Biochemist: A tyrosine at the very end of the chain marks one edge of this site, on an SRCR domain-containing protein from Capitella teleta. The binder is a nanobody, numbered sequentially rather than by an antibody scheme.

The target sequence: MGGYVKVYYQGSYHTVCDDDWDDNDARVVCRNLGFSDGVAVCCAAYGSGYEAILLDNVRCTGSEANLAHCAHNGVYNENCSHSEDAGVLCY

The starting nanobody: QVKLQESGGGLVQPGGSLRLSCASSVPVSDLVYVGWYRQAPGKQRELVAGILYNGILLYADSVKGRFTISRDDAKNTVFLQMNSLTTEDTAVYYCNALLRVGKVSRFYWGQGTQVTVSS

Predicted structure:
Amino acid sequence: MGGYVKVYYQGSYHTVCDDDWDDNDARVVCRNLGFSDGVAVCCAAYGSGYEAILLDNVRCTGSEANLAHCAHNGVYNENCSHSEDAGVLCY
Amino acid sequence: QVKLQESGGGLVQPGGSLRLSCASSVPVSDLVYVGWYRQAPGKQRELVAGILYNGILLYADSVKGRFTISRDDAKNTVFLQMNSLTTEDTAVYYCNALLRVGKVSRFYWGQGTQVTVSS
């Protein structure tokens, strides 16, 4: 239903920064999980992760198969803290 | 800052009905999501029902067909109508809301209202 976003990359899970995080991004995450759509949640509202932060400024159109196909600043190219972990509310 | 106040809990016999209210200090039309959650002794808090800003309704399987969530924008209140109650429905019921202003998101919780279903 909802929680902070975790992305599997090179053998471990990572978090995503909430800069530019919007409902198009949430839709991609939620559809990949088998839901119809999603609402973006910023600011570690679902709590902070402890994993390394992988992505920043994710800019999905909303139709991508997964987050890896969305535009972003490049893996590990971020200046965030876990107080900025992105989340989703799927429905 | 959003303040949520639950009311309508109490003691009811199996098969009975209760209506819970969640009054909001801000217009409910400004909330992205309002949900009812419950926690029974020794159990984890679980979603019961939710209503999204776009009118989509969510229900846990255990309450589907028995419970109805609704929203009254004029009263700034979200309701949970609970019918055909069983002892399995005994719990503290919490109202939860998501406010999103610009890019900032925050959840708010009420203090809870006790529902006890007992013969």
């Amino acid at each position: 239903m909802g929680g902070y976003v975790k992305v599997y990359y090179q053998g471990s899970y990572h978090t995503v920064c909430d800069d530019d995080w919007d409902d198009n991004d949430a839709r991609v995450v939620c559809r990949n999980l088998g839901f119809s759509d999603g609402v973006a949640v910023c600011c570690a509202a679902y709590g902070s992760g402890y994993e390394a932060i992988l992505l920043d400024n994710v800019r999905c159109t909303g139709s991508e198969a997964n987050l890896a196909h969305c535009a972003h600043n490049g893996v590990y190219n971020e200046n965030c803290s876990h107080s900025e972990d992105a989340g989703v509310l799927c429905y | 800052q959003v303040k949520l106040q639950e009311s309508g809990g109490g003691l009811v016999q199996p098969g009975g009905s209760l209506r819970l209210s969640c009054a909001s200090s801000v217009p409910v039309s400004d909330l992205v999501y309002v949900g009812w959650y419950r926690q029974a002794p020794g159990k984890q808090r679980e979603l019961v029902a939710g209503i999204l800003y776009n009118g989509i309704l969510l229900y846990a399987d255990s309450v589907k067909g028995r419970f109805t969530i609704s929203r009254d924008d004029a009263k700034n209140t979200v309701f949970l109508q609970m019918n055909s109650l069983t002892t399995e429905d005994t719990a503290v019921y919490y109202c939860n809301a998501l406010l999103r202003v610009g890019k900032v998101s925050r959840f708010y919780w009420g203090q809870g209202t006790q529902v006890t279903v007992s013969s």

Structural biologist: Every structure and binding change here comes from a computer prediction, not a bench measurement. Each candidate edits the incumbent, the best nanobody so far, and is judged against it.

Biochemist: Binder Leu98 grazes target Val39 and Val41, while binder Arg100 salt-bridges target Asp23 and hydrogen-bonds to the target's Ala40 backbone. Is L98F/R100I bad news for binding?

Structural biologist: Yes, predicted binding is far worse, with no reliable placement. Isoleucine can make neither of arginine's polar contacts, a likely cause, though the phenylalanine may contribute.

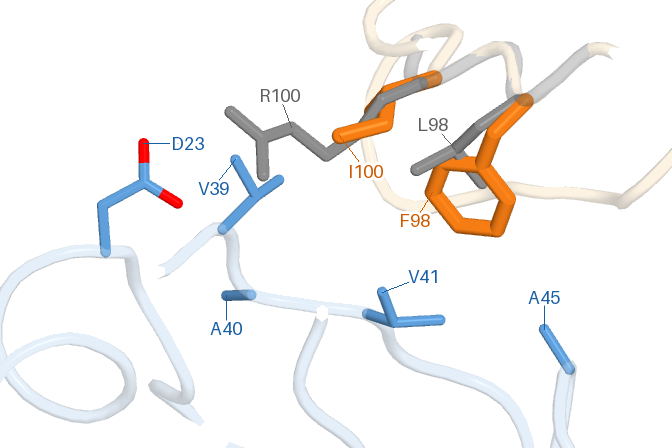
L98F/R100I is laid onto the incumbent's pose near target Asp23 and Val39, with old side chains gray, new ones orange and target residues blue. These views use one predicted model apiece and draw its polar contacts as dashes; the text follows the consensus of the predictions, so the two can differ.

Biochemist: Binder Tyr33 rests on target Leu89, and binder Ser105 on target Val41 and Cys42, hydrogen-bonding to the latter's backbone. Would I regret ordering Y33I/S105D?

Structural biologist: Probably; modelled binding falls sharply. No convincing complex emerges, perhaps because aspartate brings charge against a nonpolar patch.

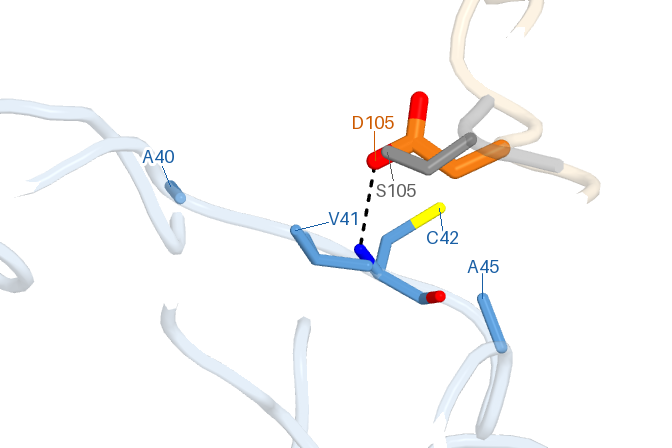
S105D is shown beside target Val41 and Cys42.

Biochemist: Binder Val32 touches target Val39, and binder Val104 skims target Cys42 and Cys43. Which way does V32D/V104N move binding?

Structural biologist: Downward, in the prediction. Binder Asn104 still skims the cysteines and binder Arg100 picks up target Val39, but binder Asp32 has no steady partner. Target Asp23 may repel it.

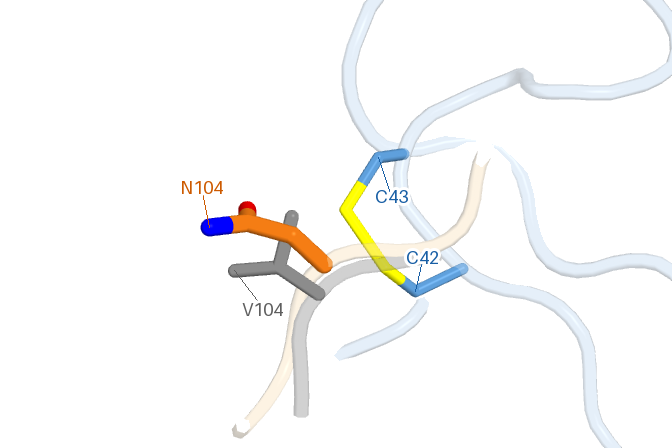
V104N appears with target Cys42 and Cys43.

Biochemist: Binder Ile56 leans on target Tyr91, binder Lys103 pairs with target Asp20, and binder Val104 brushes those cysteines. What does I56T/K103R/V104Q do to the complex's strength?

Structural biologist: It is predicted to weaken it greatly. Without a trustworthy pose, the contacts cannot say which edit is responsible.

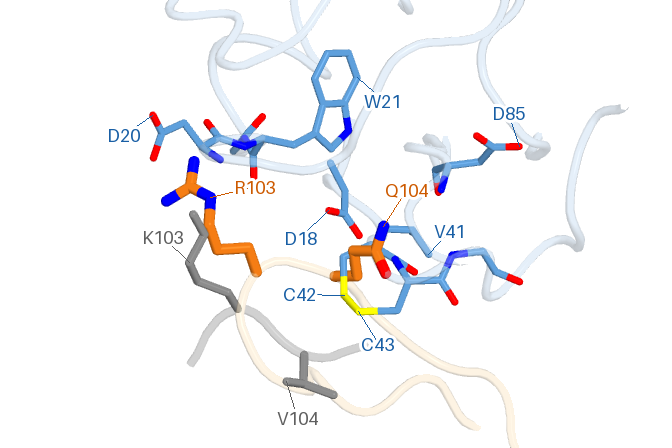
K103R/V104Q is overlaid on the incumbent's pose near target Asp20 and Cys42.

Biochemist: Binder Leu52 and Ile56 both lie against target Tyr91. True or false: L52V/I56V would outperform the incumbent.

Structural biologist: True, as modelled, so both edits carry forward. The valines keep the tyrosine contact, and binder Phe107 gains target Leu89. Shorter hydrophobic side chains may let the nanobody settle closer.

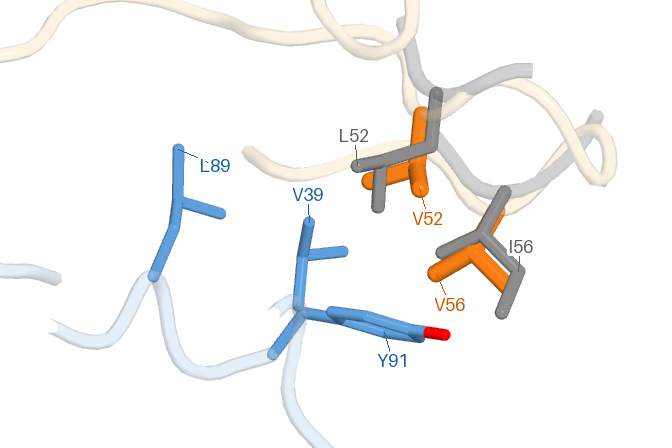
L52V/I56V is shown with target Val39, Leu89 and Tyr91.

Biochemist: Binder Arg100 holds target Asp23 and Ala40, and binder Phe107 covers target Ala45, Tyr46 and Leu89. Is R100Y/F107Y bad news?

Structural biologist: Yes, very bad for predicted binding, and the placement becomes uncertain. The lost salt bridge is again a suspect, though not tested alone.

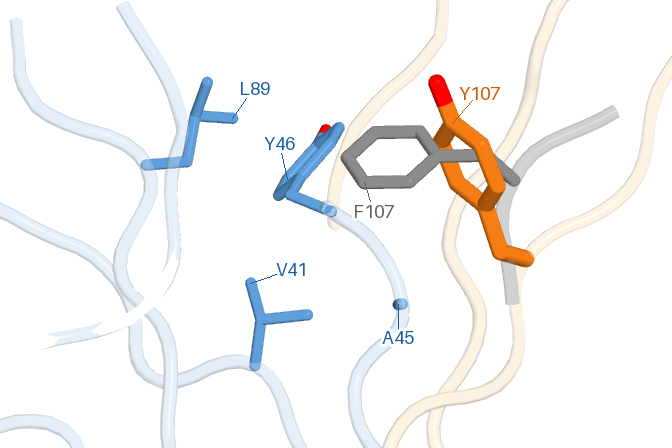
F107Y appears among target Ala45, Tyr46 and Leu89.

Biochemist: Binder Phe107 covers that same patch, and binder Val32 meets target Val39. Is V32K/F107A an order I'd regret?

Structural biologist: No, computed binding improves, making this the incumbent. Binder Lys32 keeps target Val39 and salt-bridges target Asp23, while binder Ala107 only grazes target Ala45. The pose shifts: binder Asn96 hydrogen-bonds to target Tyr46, and binder Leu98 settles onto target Val39 and Val41. In exchange, binder Asn54 and Arg100 lose hydrogen bonds to target Tyr91 and Ala40, and binder Ser105 leaves target Val41. The new charge pair and the room freed by the ring may both help.

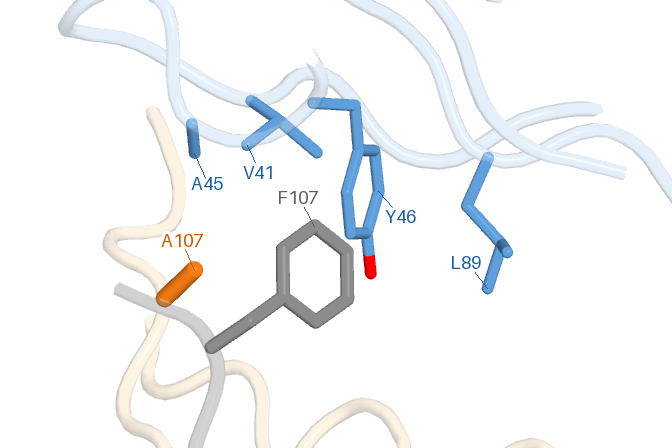
F107A is shown near target Val41, Ala45 and Tyr46.

Biochemist: Binder Val104 now nestles among target Trp21, Ala40, Val41 and Cys42, and binder Arg106 touches that cysteine. Which direction does binding take with V104I/R106P?

Structural biologist: Steeply downward, as computed. Both new residues touch only target Cys42. Binder Lys32 and Asn54 gain hydrogen bonds, but binder Arg100 loses its salt bridge and binder Leu98 some packing. Extra bulk or proline's rigidity may displace CDR3, the third binding loop.

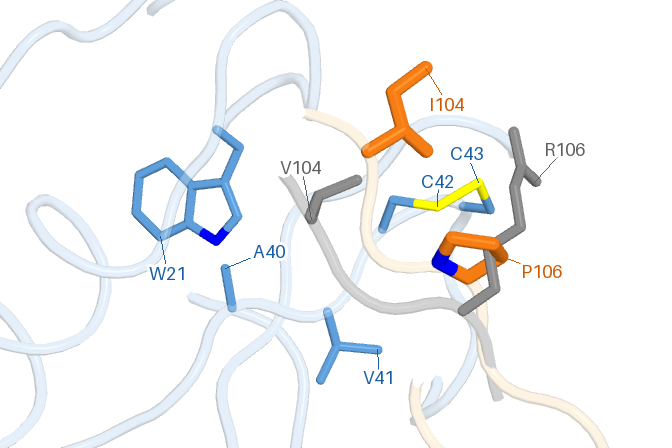
V104I/R106P appears beside target Trp21 and Cys42.

Biochemist: Binder Asn96 hydrogen-bonds to target Tyr46, and binder Val104 occupies that niche by target Trp21. How does N96P/V104F affect the complex's strength?

Structural biologist: It weakens it severely in the prediction, leaving no credible pose. Proline cannot replace asparagine's amide, and phenylalanine may overfill the niche.

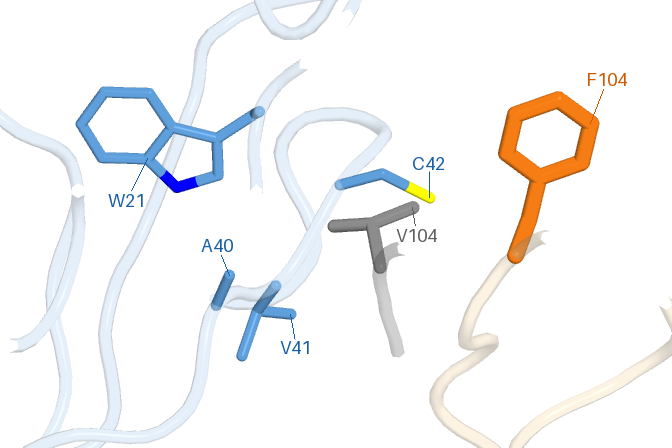
V104F is laid onto the incumbent's pose by target Trp21 and Val41.

Biochemist: Binder Leu58 contacts target Tyr91, and binder Arg106 target Cys42. True or false: L58G/R106F would beat the incumbent.

Structural biologist: False, it is expected to underperform. Binder Phe106 reaches target Cys42 and Cys43, but binder Gly58 makes no lasting contact. Glycine's flexibility might loosen CDR2, though either edit could be responsible.

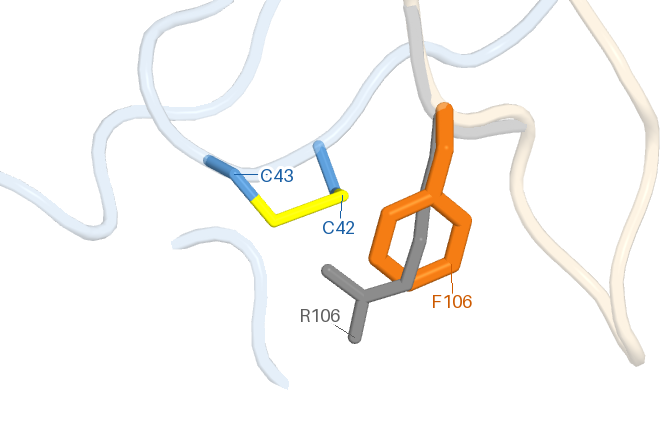
R106F is shown with target Cys42 and Cys43.

Biochemist: Binder Val56 touches target Tyr91, binder Ser105 pairs backbone to backbone with target Ala40 and Cys42, and binder Arg106 rests on that cysteine. Is V56L/S105L/R106I bad news?

Structural biologist: Yes, modelled binding is much poorer, with no dependable arrangement. Backbone hydrogen bonds require a close approach, which leucine in place of serine may obstruct.

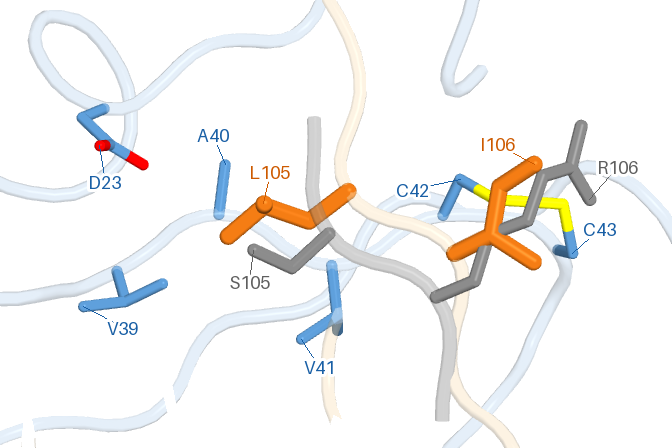
S105L/R106I appears alongside target Ala40, Val41 and Cys42.

Biochemist: Binder Val104 sits in its niche, with binder Arg106 on target Cys42. Would I regret V104Y/R106W?

Structural biologist: Probably; predicted binding gets far worse. Binder Tyr104 touches target Asp18 and Cys42, and binder Trp106 target Cys42 and Cys43. Binder Arg100 loses its salt bridge, and binder Ser105 its bond to target Ala40, suggesting that the large rings pry the loop away.

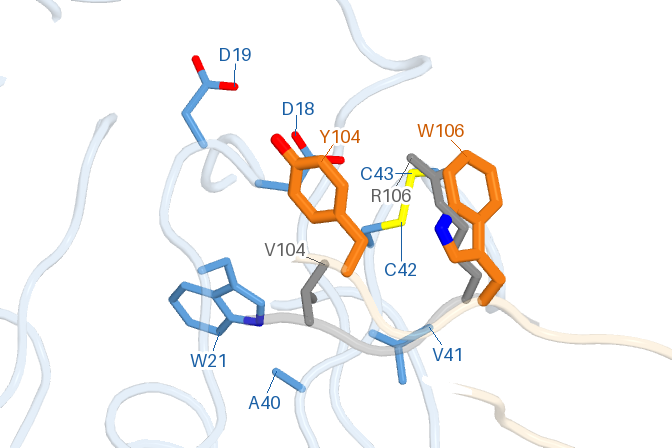
V104Y/R106W is shown near target Asp18, Trp21 and Cys42.

Biochemist: Binder Val52 and Leu58 touch target Tyr91, and binder Val104 lies by target Trp21. Which way does binding go with V52F/L58N/V104A?

Structural biologist: Upward, by prediction, and this becomes the incumbent. Binder Phe52 spans target Val39, Leu89 and Tyr91, binder Asn58 only brushes target Cys90 and Tyr91, and binder Ala104 keeps all of valine's partners. Binder Asn54 regains its hydrogen bond, and binder Lys103 settles against target Asp20 and Asp22. Plausibly the ring covers the hydrophobic strands better while alanine eases a tight fit.

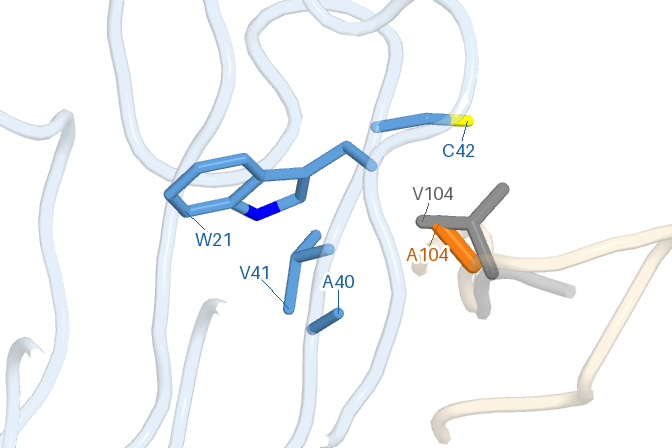
V104A appears with target Trp21, Ala40, Val41 and Cys42.

Biochemist: Binder Asn96 bonds to target Tyr46, and binder Ser105 to the backbone of target Ala40 and Cys42. What does N96I/S105V do to the complex?

Structural biologist: It greatly weakens computed binding, and no clear pose remains. Isoleucine's side chain cannot hydrogen-bond, and branched valine may crowd the backbone pairing.

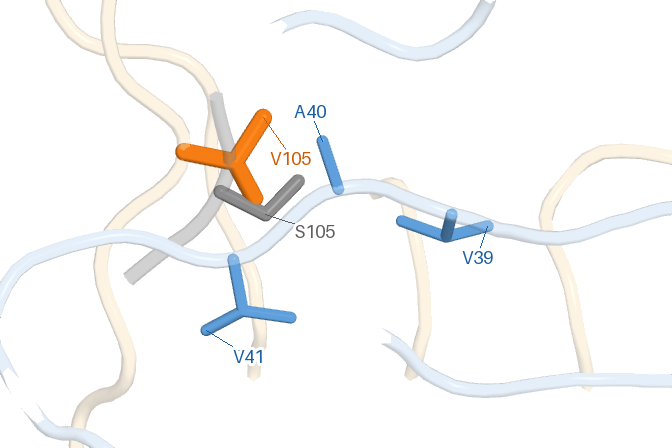
S105V is shown by target Val39, Ala40 and Val41.

Biochemist: Binder Tyr33 meets target Leu89, and binder Leu98 meets target Val41, Tyr46 and Leu89. True or false: Y33K/L98M would outdo the incumbent.

Structural biologist: False, it is predicted to fall far short, without a reliable docking position. Lysine's charge probably suits this hydrophobic patch poorly, and methionine may fit less snugly.

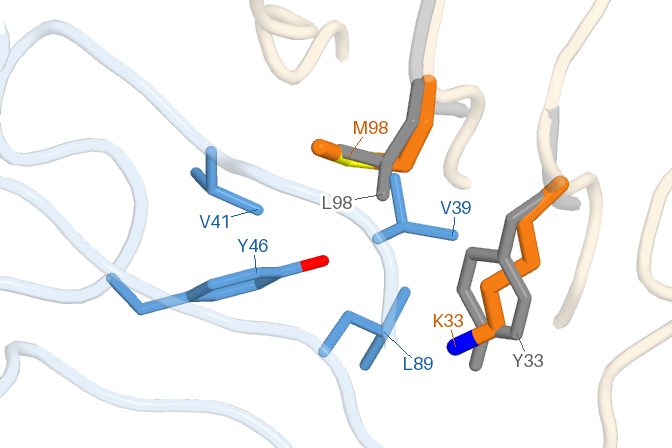
Y33K/L98M appears near target Val41, Tyr46 and Leu89.

Biochemist: Binder Asn58 skims target Cys90 and Tyr91, and binder Arg100 pairs with target Asp23. Is N58L/R100W bad news?

Structural biologist: Yes, expected binding drops steeply and the pose is unresolved. Earlier incumbents tolerate that leucine, so suspicion falls on replacing the arginine.

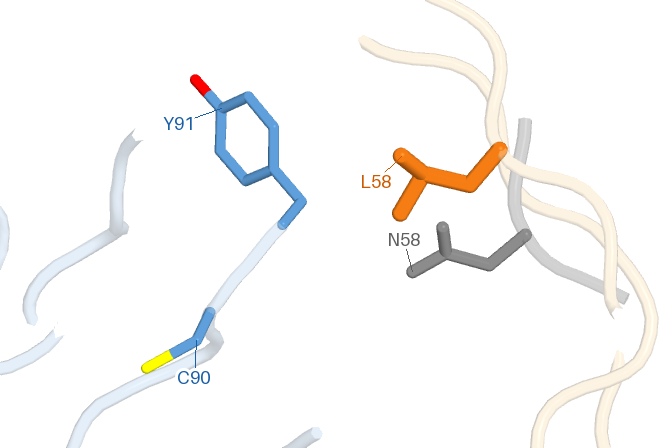
N58L is shown beside target Cys90 and Tyr91.

Biochemist: Binder Phe52 covers target Val39, Leu89 and Tyr91, binder Asn54 bonds to that tyrosine, and binder Ser105 pairs with the target backbone. Would I regret ordering F52L/N54L/S105T?

Structural biologist: Probably; modelled binding is far weaker, with no convincing placement. Losing both the ring and the amide may be costly, and even threonine could be too bulky in serine's place.

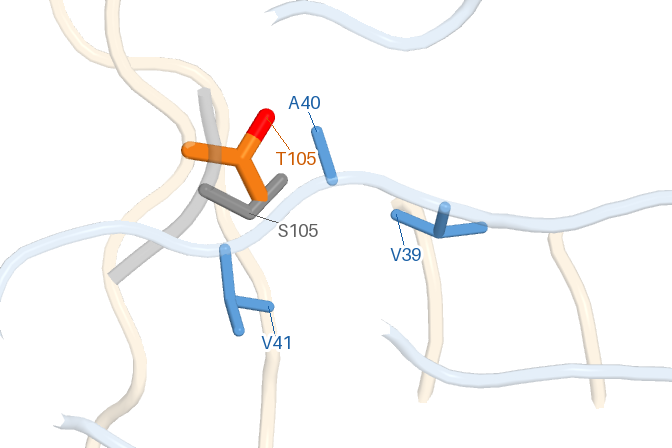
S105T appears next to target Val39, Ala40 and Val41.

Biochemist: Binder Tyr33 rests on target Leu89, and binder Phe52 and Asn54 have those same partners. In which direction does Y33S/F52M/N54T send binding?

Structural biologist: Downward, as predicted. Binder Ser33 scarcely reaches target Leu89, binder Met52 keeps target Leu89 and Tyr91 but misses Val39, and binder Thr54 touches the tyrosine without hydrogen-bonding. Binder Asn96 and Leu98 also lose target Tyr46, and binder Ala104 loses target Trp21. The two rings may help seat the whole interface.

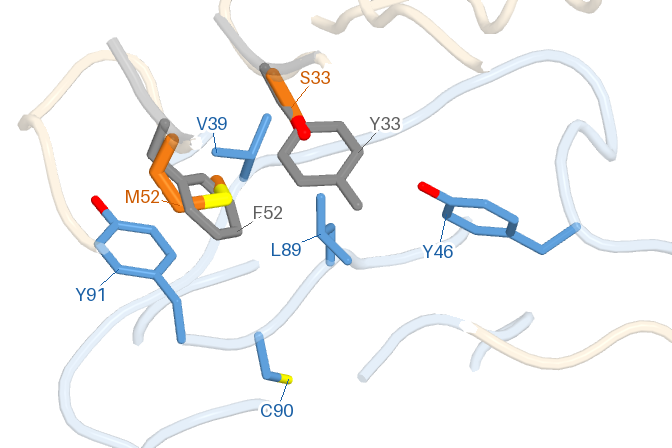
Y33S/F52M is shown with target Val39, Leu89 and Tyr91.

Biochemist: Which design comes out best?

Structural biologist: The one carrying V32K/L52F/I56V/L58N/V104A/F107A. Its predicted binding is far better than the starting nanobody's, and its interface is confidently modelled.

Its sequence: QVKLQESGGGLVQPGGSLRLSCASSVPVSDLKYVGWYRQAPGKQRELVAGIFYNGVLNYADSVKGRFTISRDDAKNTVFLQMNSLTTEDTAVYYCNALLRVGKASRAYWGQGTQVTVSS

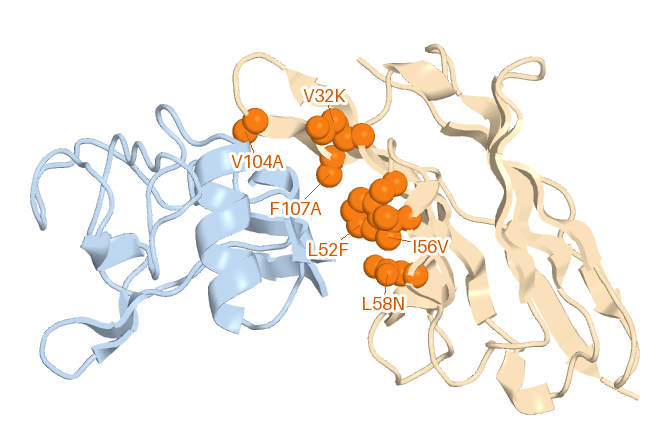
The whole final complex shows the target pale blue, the binder pale orange and side chains that differ from the start as orange spheres.

Biochemist: What does this target want from a binder?

Structural biologist: Every candidate combines edits, so individual preferences are inferences. The predictions favor positive charge facing the acidic patch: binder Lys32 and Arg100 at target Asp23, and binder Lys103 at target Asp20. They favor hydrophobic cover over target Val39, Val41, Leu89 and Tyr91, from the binder's aromatic Tyr33 and Phe52 and aliphatic Val56 and Leu98. The amides of binder Asn54 and Asn96 supply hydrogen bonds to target Tyr91 and Tyr46.

Where CDR3 runs along the target backbone at Ala40 and Cys42, they favor small side chains, binder Ala104 and Ser105, with Ala107 nearby. They argue against replacing binder Arg100, Tyr33 or Asn96, putting an acid at binder position 32, or adding bulk at binder positions 104 and 105.